Fitting an antibody to a mixed surface on a PEP-utilizing enzyme

A surface that mixes nonpolar side chains with charges and exposed backbone poses a chemical problem: a binder must cover the greasy parts while replacing the hydrogen bonds that polar groups lose when water leaves. The site here was such a surface, on a PEP-utilizing enzyme from Proteus, and the binder was an antibody Fv. All structures, and every gain, loss or tie described, were calculated rather than measured.

Target sequence: MPNSINTNEHQLKGLAGSAGIIEGEVYLVHGPENFAEFPQNAILVARTTNPAWTALFYRASGIITESGGPLSHGAVTARELGLPAIMGVRNVLNILKNGQRVKVDGQKGVIEILS

Starting heavy and light chains: VH: EVQLVQSGAEVKKPGASVKVSCKASGYDITLSGTYWVRQAPGQGLEWIGEIILILGLINFNEKFKSRATLTVDTSTSTAYLELSSLRSEDTAVYYCARSFPEPYWGQGTLVTVSS VL: DIQMTQSPSSLSASVGDRVTITCKASQNIQRKLAWFQQKPGKAPKGLIYSATRLQSGVPSRFSGSGSGTDFTLTISSLQPEDFATYYCQQRFSTPWTFGQGTKVEIK

A model of the two together, with the target as the first chain:
């Protein structure tokens, strides 16, 4: 089975959280220790989110989470802010790396790895 | 109810410093950012900088970076802007505002710099 | 710094008129644009955020459109309380620059 990192077909799927299409660079946030280094307009990638993370949503261009669904706090907040978001992407913190460019389609629940 | 109340008008001589206070109520100042804007008489709006404690983040317009200081006293829920080495061009109304979710603005503080 | 250029600088209009104000960014700012209203002697008031989303308590005659570099604020039927100066602001890259303003005056 061809599953090499040199292929052009790198897609991840999750649950639609908030509609919209955006391209951006991934930044993984494991907890508050990563907040100060989070780049403006990065794609926020986290296990889950909570109300204290609202400030990051305002800096992000898109949201990807490992857990949660369309009714999670993260999805609801993303919709209120008009941010594209995909929830429930299994193992995403181990698959994506800081600095990777992705295309997030929040309506389809599809992440395309661009570089 | 969200409210930002600023300190009163100030008259300063060139070379002096000014410290404007902005007392926030109705929300947790540590979870929302505070930003500062000025408006010279008859002119448009100029962003000075912002402080967001939960992100550990202070951003400045480079124009002000060497002369401006932003702080928050969490015990009094009060943000401060200090601007040093004042010039006549610094004569303006200075506003604080909540960065997110929705901005609420202080009433403004007139700072007049004259010989 | 990202420059925000508004057009027109001023306009005269009558109550009931449809008013359109444009804002052009010097680079792609996605949808990270806000619109503010300011009356003389008062602080600015938020109208639109994320280019198209109406802030709470703002009348529905206000609407925003656009993404990328070209943005529009529309007032569908101008009311007496709408005579003011309008500013756009980008929140894509610091400093969060404002447009120069558009003054809407009674004809």
């Amino acid at each position: 089975m061809p599953n090499s990192i040199n292929t052009n077909e790198h897609q991840l799927k999750g649950l639609a959280g908030s509609a919209g299409i955006i391209e951006g660079e991934v930044y993984l946030v494991h907890g508050p220790e990563n907040f100060a280094e989070f780049p403006q307009n990065a794609i926020l990638v986290a296990r889950t989110t909570n109300p204290a993370w609202t400030a990051l949503f305002y800096r992000a261009s898109g949201i990807i989470t490992e857990s949660g669904g369309p009714l999670s706090h993260g999805a609801v907040t993303a919709r209120e802010l008009g941010l594209p978001a995909i929830m429930g992407v299994r193992n995403v913190l181990n698959i994506l790396k800081n600095g990777q460019r992705v295309k997030v389609d929040g309506q389809k629940g599809v992440i395309e790895i661009l570089s | 109810e969200v409210q930002l109340v600023q300190s009163g008008a100030e008259v300063k001589k060139p070379g002096a410093s000014v410290k404007v206070s902005c007392k926030a109520s109705g929300y947790d100042i540590t979870l929302s950012g505070t930003y500062w804007v000025r408006q010279a008489p008859g002119q448009g709006l100029e962003w000075i900088g912002e402080i967001i404690l939960i992100l550990g983040l202070i951003n400045f317009n480079e124009k002000f970076k060497s002369r401006a200081t932003l702080t928050v006293d969490t015990s009094t829920s009060t943000a401060y802007l200090e601007l040093s080495s004042l010039r006549s061009e610094d004569t303006a109304v200075y506003y604080c505002a909540r960065s997110f979710p929705e901005p609420y603005w202080g009433q403004g503080t007139l700072v007049t710099v004259s010989s | 710094d990202i420059q925000m250029t508004q057009s027109p600088s001023s306009l005269s209009a009558s109550v009931g008129d449809r008013v359109t104000i444009t804002c052009k960014a010097s680079q792609n700012i996605q949808r990270k644009l806000a619109w503010f209203q300011q009356k003389p002697g008062k602080a600015p008031k938020g109208l639109i955020y994320s280019a198209t989303r109406l802030q709470s308590g703002v009348p529905s005659r206000f609407s925003g459109s656009g993404s990328g570099t070209d943005f529009t604020l529309t007032i569908s039927s101008l009311q007496p309380e709408d005579f003011a100066t309008y500013y756009c602001q980008q929140r894509f890259s610091t400093p969060w620059t404002f447009g120069q303003g558009t003054k809407v005056e009674i004809k």

Numbering runs sequentially along each chain, not by an antibody scheme. Antibody residues are marked heavy or light; all others belong to the target.

At the start, heavy Ile54, Leu55, Leu57 and Phe100 together covered a helical patch comprising Phe35, Ala52, Ala55, Leu56, Tyr58 and Arg59. The light chain mainly supplied hydrogen bonds, around Asn41, Ser61, Glu80 and Leu81.

Trial 1 changed heavy isoleucine 54 to asparagine, heavy asparagine 59 to threonine, light serine 50 to tyrosine and light arginine 53 to tryptophan. The complex was predicted to form far less readily. No reliable pose emerged, so explanations are tentative: asparagine may have suited Phe35 and Ala52 poorly, or the new rings may have crowded Glu80 and Leu81.

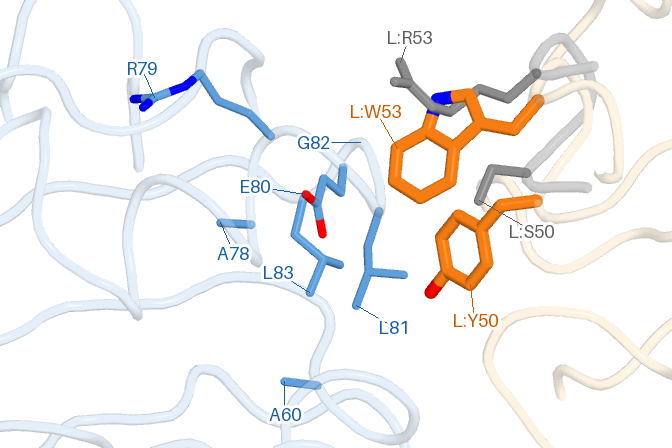
Light serine 50 to tyrosine and arginine 53 to tryptophan are overlaid on the earlier pose near Glu80 and Leu81, with old side chains gray, new ones orange and the target blue. These views use one predicted model apiece and draw its polar contacts as dashes; some don't hold up in repeat predictions, and the text doesn't count them.

Trial 2 changed heavy leucine 57 to tyrosine, heavy proline 103 to histidine, light serine 50 to valine and light arginine 53 to histidine. Binding was expected to increase, making this the best design so far. Light Val50 traded a hydrogen bond to the Leu81 backbone for nonpolar contact with that residue. Light His53 kept the bond to the Glu80 backbone and added packing. Heavy Tyr57 still lay against Arg59, and heavy His103 made no lasting contact. Closer packing may have helped, though no mutation was isolated.

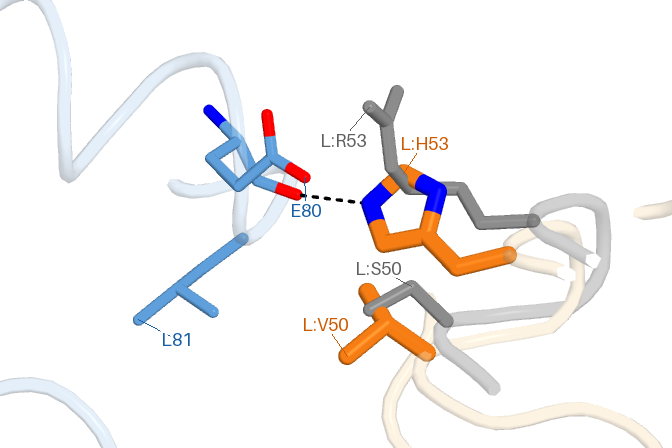
Light serine 50 to valine and arginine 53 to histidine appear beside Glu80 and Leu81, with the old binder overlaid on the new pose.

Trial 3 examined light arginine 91 to threonine and light threonine 94 to aspartate. Predicted binding was essentially unaffected, and neither was kept. A glancing contact with Gln40 disappeared at light position 91 and appeared at 94, changing little.

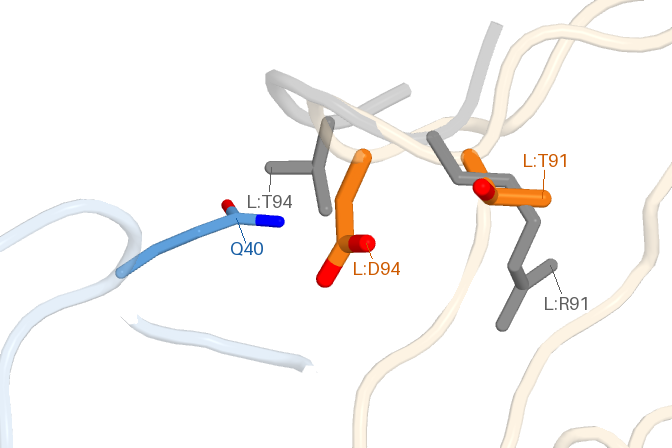
Light arginine 91 to threonine and threonine 94 to aspartate are shown with Gln40.

In trial 4, with heavy phenylalanine 100 changed to aspartate and light glutamine 30 to glutamate, the antibody was predicted to bind worse. Light Glu30 still touched Ile22 and hydrogen-bonded to Ser61, but heavy Asp100 lost the ring's contacts with Ala55 and Tyr58. A short, charged side chain was probably a poor cover for that patch.

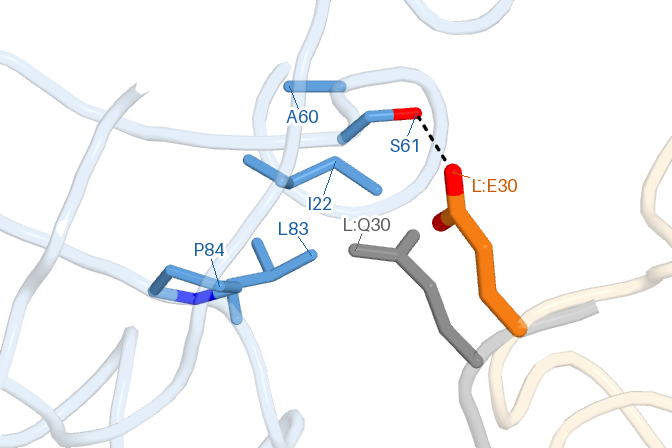
Light glutamine 30 to glutamate is shown near Ile22 and Ser61.

In trial 5, heavy leucine 31 to phenylalanine, heavy isoleucine 52 to tryptophan, heavy tyrosine 57 to histidine and light phenylalanine 92 to tryptophan seemed inconsequential for predicted binding and were set aside. Heavy Phe31 reached Ala52, heavy Trp52 met Ala55 and Tyr58, heavy His57 hydrogen-bonded to Arg59 and the Phe35 and Ala36 backbone, and light Trp92 reached Ser61. However, the pose shifted and other contacts broke, perhaps cancelling these gains.

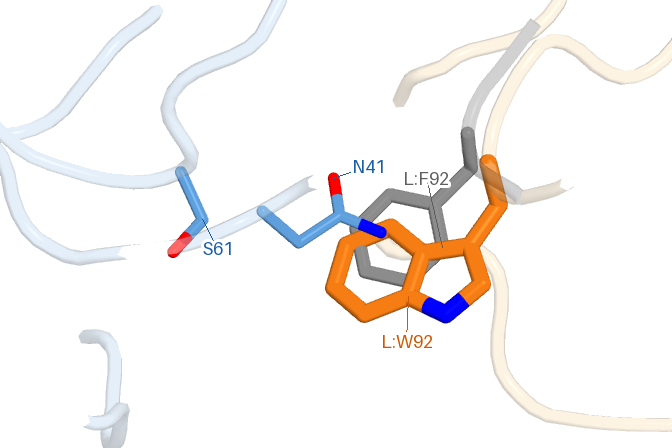
Light phenylalanine 92 to tryptophan is shown with Asn41 and Ser61.

Upon changing heavy isoleucine 52 to leucine and heavy phenylalanine 100 to tryptophan in trial 6, the modelled complex formed far less readily. Heavy position 52 still only grazed Ala55, while heavy Trp100 kept Ala55 and Tyr58 and added Thr54. These contacts did not explain the loss.

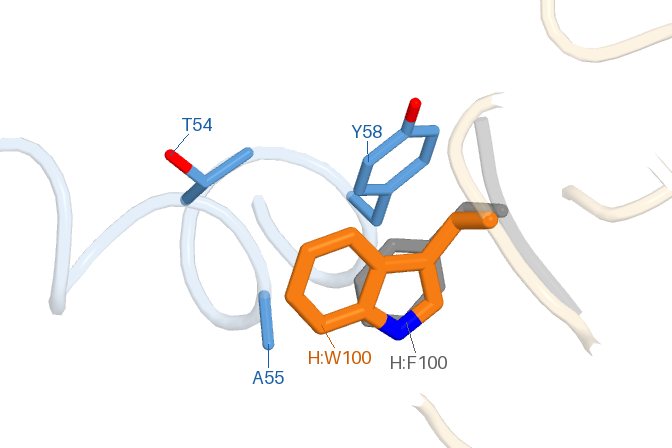
Heavy phenylalanine 100 to tryptophan is shown with Thr54, Ala55 and Tyr58.

Trial 7 changed heavy leucine 55 to methionine, light valine 50 to isoleucine, light phenylalanine 92 to leucine and light serine 93 to threonine. Binding was expected to fall sharply. Heavy Met55 reached Phe38 but lost a backbone hydrogen bond to Ala36. Light Leu92 lost its backbone bond to Gln40, and light Gln30 left Ser61. Light positions 50 and 93 kept their contacts. Chemically conservative mutations may together have disturbed the fit.

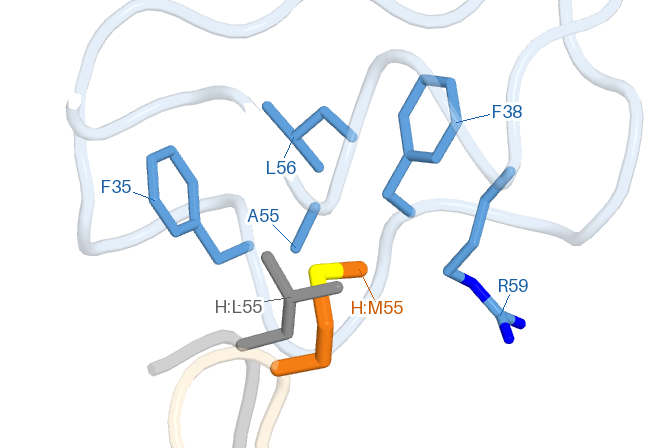
Heavy leucine 55 to methionine is shown among Phe35, Phe38, Ala55, Leu56 and Arg59.

Trial 8 examined heavy threonine 30 to alanine and light glutamine 30 to asparagine. Computed binding was about unchanged, so neither was retained. Heavy position 30 stayed clear of the target. The shorter light Asn30 kept Ile22 but lost Ser61, a loss perhaps offset by heavy Glu50 and Ile52 engaging Tyr58.

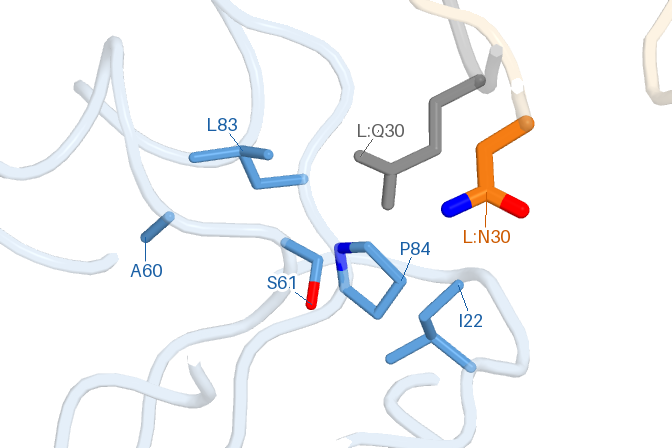
Light glutamine 30 to asparagine is shown near Ile22 and Ser61.

In trial 9, with light arginine 91 changed to threonine and light tryptophan 96 to proline, the antibody was predicted to bind better and became the best design so far. Both old residues had only brushed Gln40; light Thr91 still did, and light Pro96 did not. Elsewhere, heavy Glu50 hydrogen-bonded to Tyr58, heavy Ile52 settled against it and heavy Ile54 met Phe35, although contacts with Ala36 and Ser61 were lost. Removing bulk may have let the heavy chain seat better, but similar Tyr58 contacts had brought no net gain in trial 8.

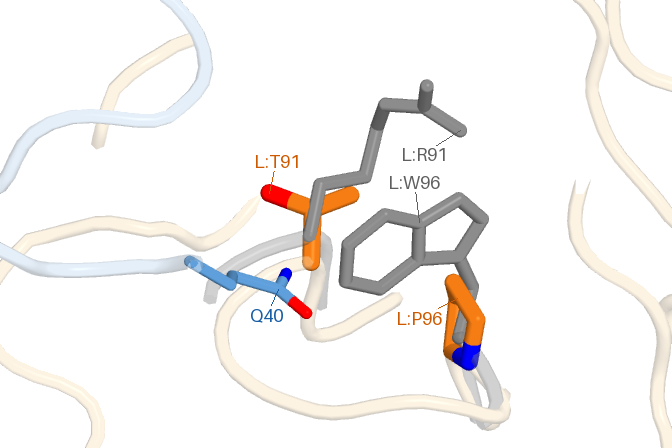
Light arginine 91 to threonine and tryptophan 96 to proline are shown with Gln40.

In trial 10, heavy leucine 31 to methionine, heavy leucine 55 to methionine, heavy tyrosine 57 to phenylalanine and light lysine 32 to arginine seemed strongly unfavorable to predicted binding. The methionines preserved their packing, and heavy Met55 added a backbone bond to Ala36. However, heavy Phe57 lacked the hydroxyl to bond with Arg59, and light Arg32 lost the hydrogen bond to Asn41. Light Arg32 also pressed on Tyr58, possibly displacing heavy Glu50, Ile52 and Ser99, which all lost contact with that ring.

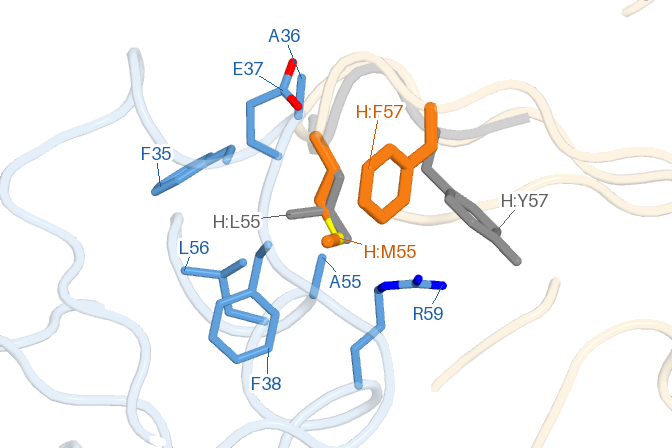
Heavy leucine 55 to methionine and tyrosine 57 to phenylalanine are shown near Phe35, Leu56 and Arg59.

Upon changing heavy leucine 31 to aspartate and light threonine 94 to aspartate in trial 11, the modelled complex formed about as readily, and the variant was set aside. Light Asp94 exchanged a hydrogen bond to Gln40 for a salt bridge with Arg59, while heavy Asp31 gave up nonpolar contact with Ala52. The effects may have cancelled.

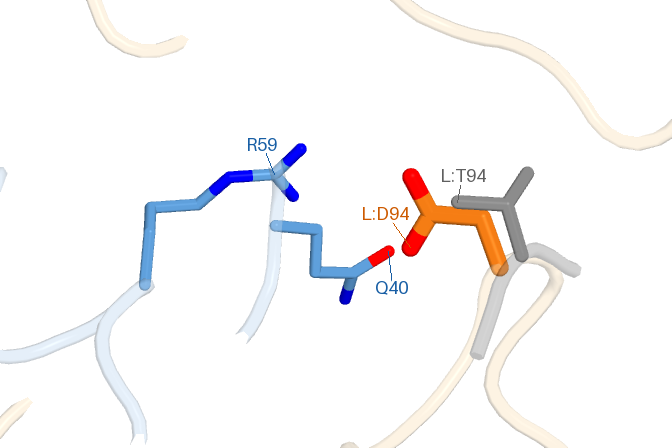
Light threonine 94 to aspartate is shown with Gln40 and Arg59.

Trial 12 changed heavy tyrosine 57 back to leucine and light threonine 94 to aspartate. Binding was expected to increase, and this became the best design so far. Heavy Leu57 lay against Arg59 without tyrosine's hydrogen bond. Light Asp94 formed the salt bridge with Arg59 and also bonded to Gln40 through side chain and backbone. Since this aspartate had brought no net gain in trials 3 and 11, its value probably depended on the accompanying residues.

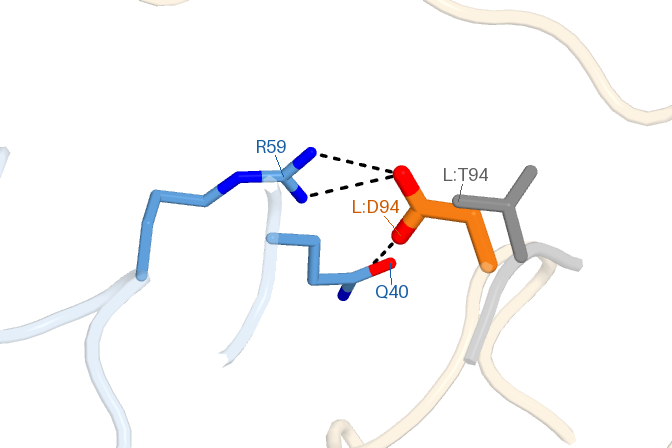
Light threonine 94 to aspartate is shown with Gln40 and Arg59.

Trial 13 examined light tyrosine 49 to phenylalanine and light phenylalanine 92 to tryptophan. Predicted binding was essentially unaffected, and neither was kept. Without its hydroxyl, light Phe49 lost the hydrogen bond to Glu80 and most of the packing. Light Trp92 kept its backbone bonds and reached Ser61, possibly compensating.

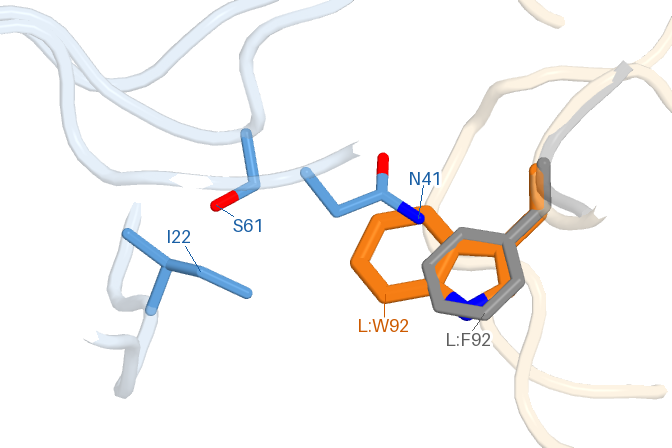
Light phenylalanine 92 to tryptophan is shown near Ile22, Asn41 and Ser61.

In trial 14, with heavy phenylalanine 100 changed to leucine and light phenylalanine 92 to serine, the antibody was predicted to bind worse. Heavy Leu100 no longer reached Thr54, and light Ser92 kept its backbone bonds but stopped packing against Asn41. Heavy Glu50 and Ile52 also left Tyr58. Regained contacts with Ala36 and Ser61 apparently could not make up for the smaller side chains.

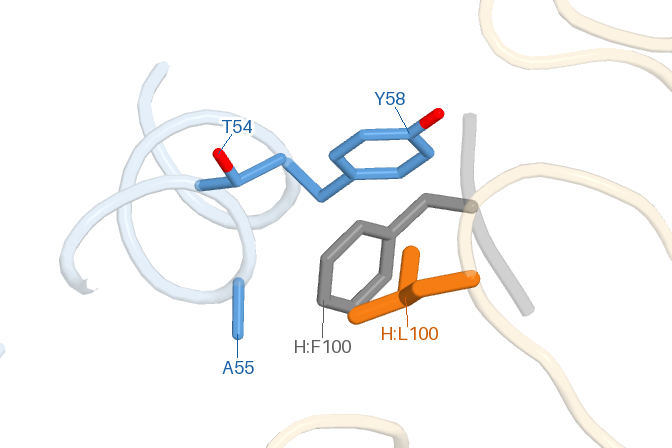
Heavy phenylalanine 100 to leucine is shown with Thr54, Ala55 and Tyr58.

In trial 15, heavy leucine 55 to histidine and heavy serine 99 to tryptophan seemed strongly unfavorable to predicted binding. Heavy His55 added contact with Trp53 and a hydrogen bond to the Ala52 backbone, but placed a polar ring among nonpolar neighbors. Heavy Trp99 still touched Tyr58, and its bulk may explain why heavy Glu50 and Ile52 no longer did.

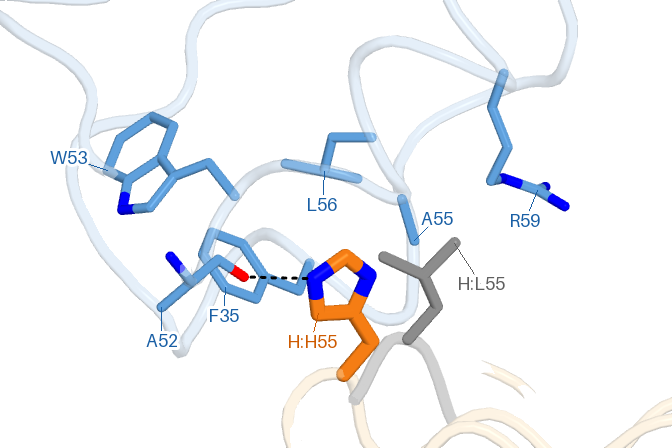
Heavy leucine 55 to histidine is shown among Phe35, Ala52, Trp53, Ala55 and Leu56.

The best design overall came from trial 12, with a confidently modelled interface and far better predicted binding than the start. It carried heavy His103 and light Val50, His53, Thr91, Asp94 and Pro96.

Final heavy and light chains: VH: EVQLVQSGAEVKKPGASVKVSCKASGYDITLSGTYWVRQAPGQGLEWIGEIILILGLINFNEKFKSRATLTVDTSTSTAYLELSSLRSEDTAVYYCARSFPEHYWGQGTLVTVSS VL: DIQMTQSPSSLSASVGDRVTITCKASQNIQRKLAWFQQKPGKAPKGLIYVATHLQSGVPSRFSGSGSGTDFTLTISSLQPEDFATYYCQQTFSDPPTFGQGTKVEIK

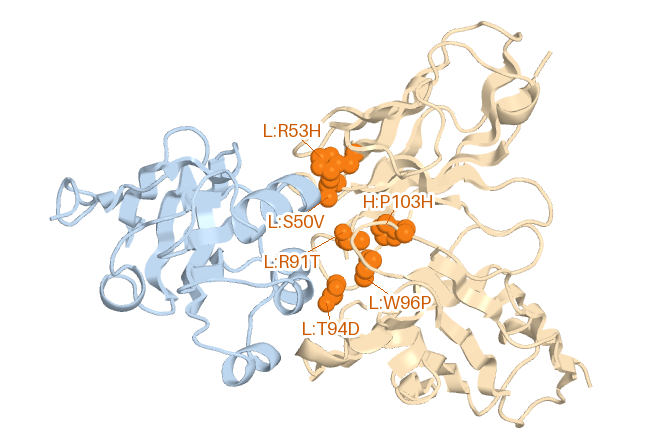
The whole final complex shows the target in pale blue, the binder in pale orange and side chains that differ from the start as orange spheres.

For this target, the predictions favored nonpolar cover over the helical patch: heavy Leu31, Ile54 and Leu55 across Phe35, Ala52, Ala55 and Leu56, with heavy Phe100 across Thr54, Ala55 and Tyr58. They favored surrounding Tyr58 with heavy Glu50, Ile52 and a small Ser99, and meeting Arg59 with heavy Leu57 and an acidic light Asp94. Around Asn41 they favored light Lys32 for hydrogen bonding and an aromatic residue at light 92. At Glu80 and Leu81 they favored compact light Val50 and hydrogen-bonding His53, while light 91 and 96 did well with less bulk.

The predictions disfavored variants that replaced heavy Ile54, Leu55 or Phe100, put large rings at heavy 99 or light 50 and 53, or put arginine at light 32. Because mutations always came in groups, these preferences apply most safely to the combinations tried.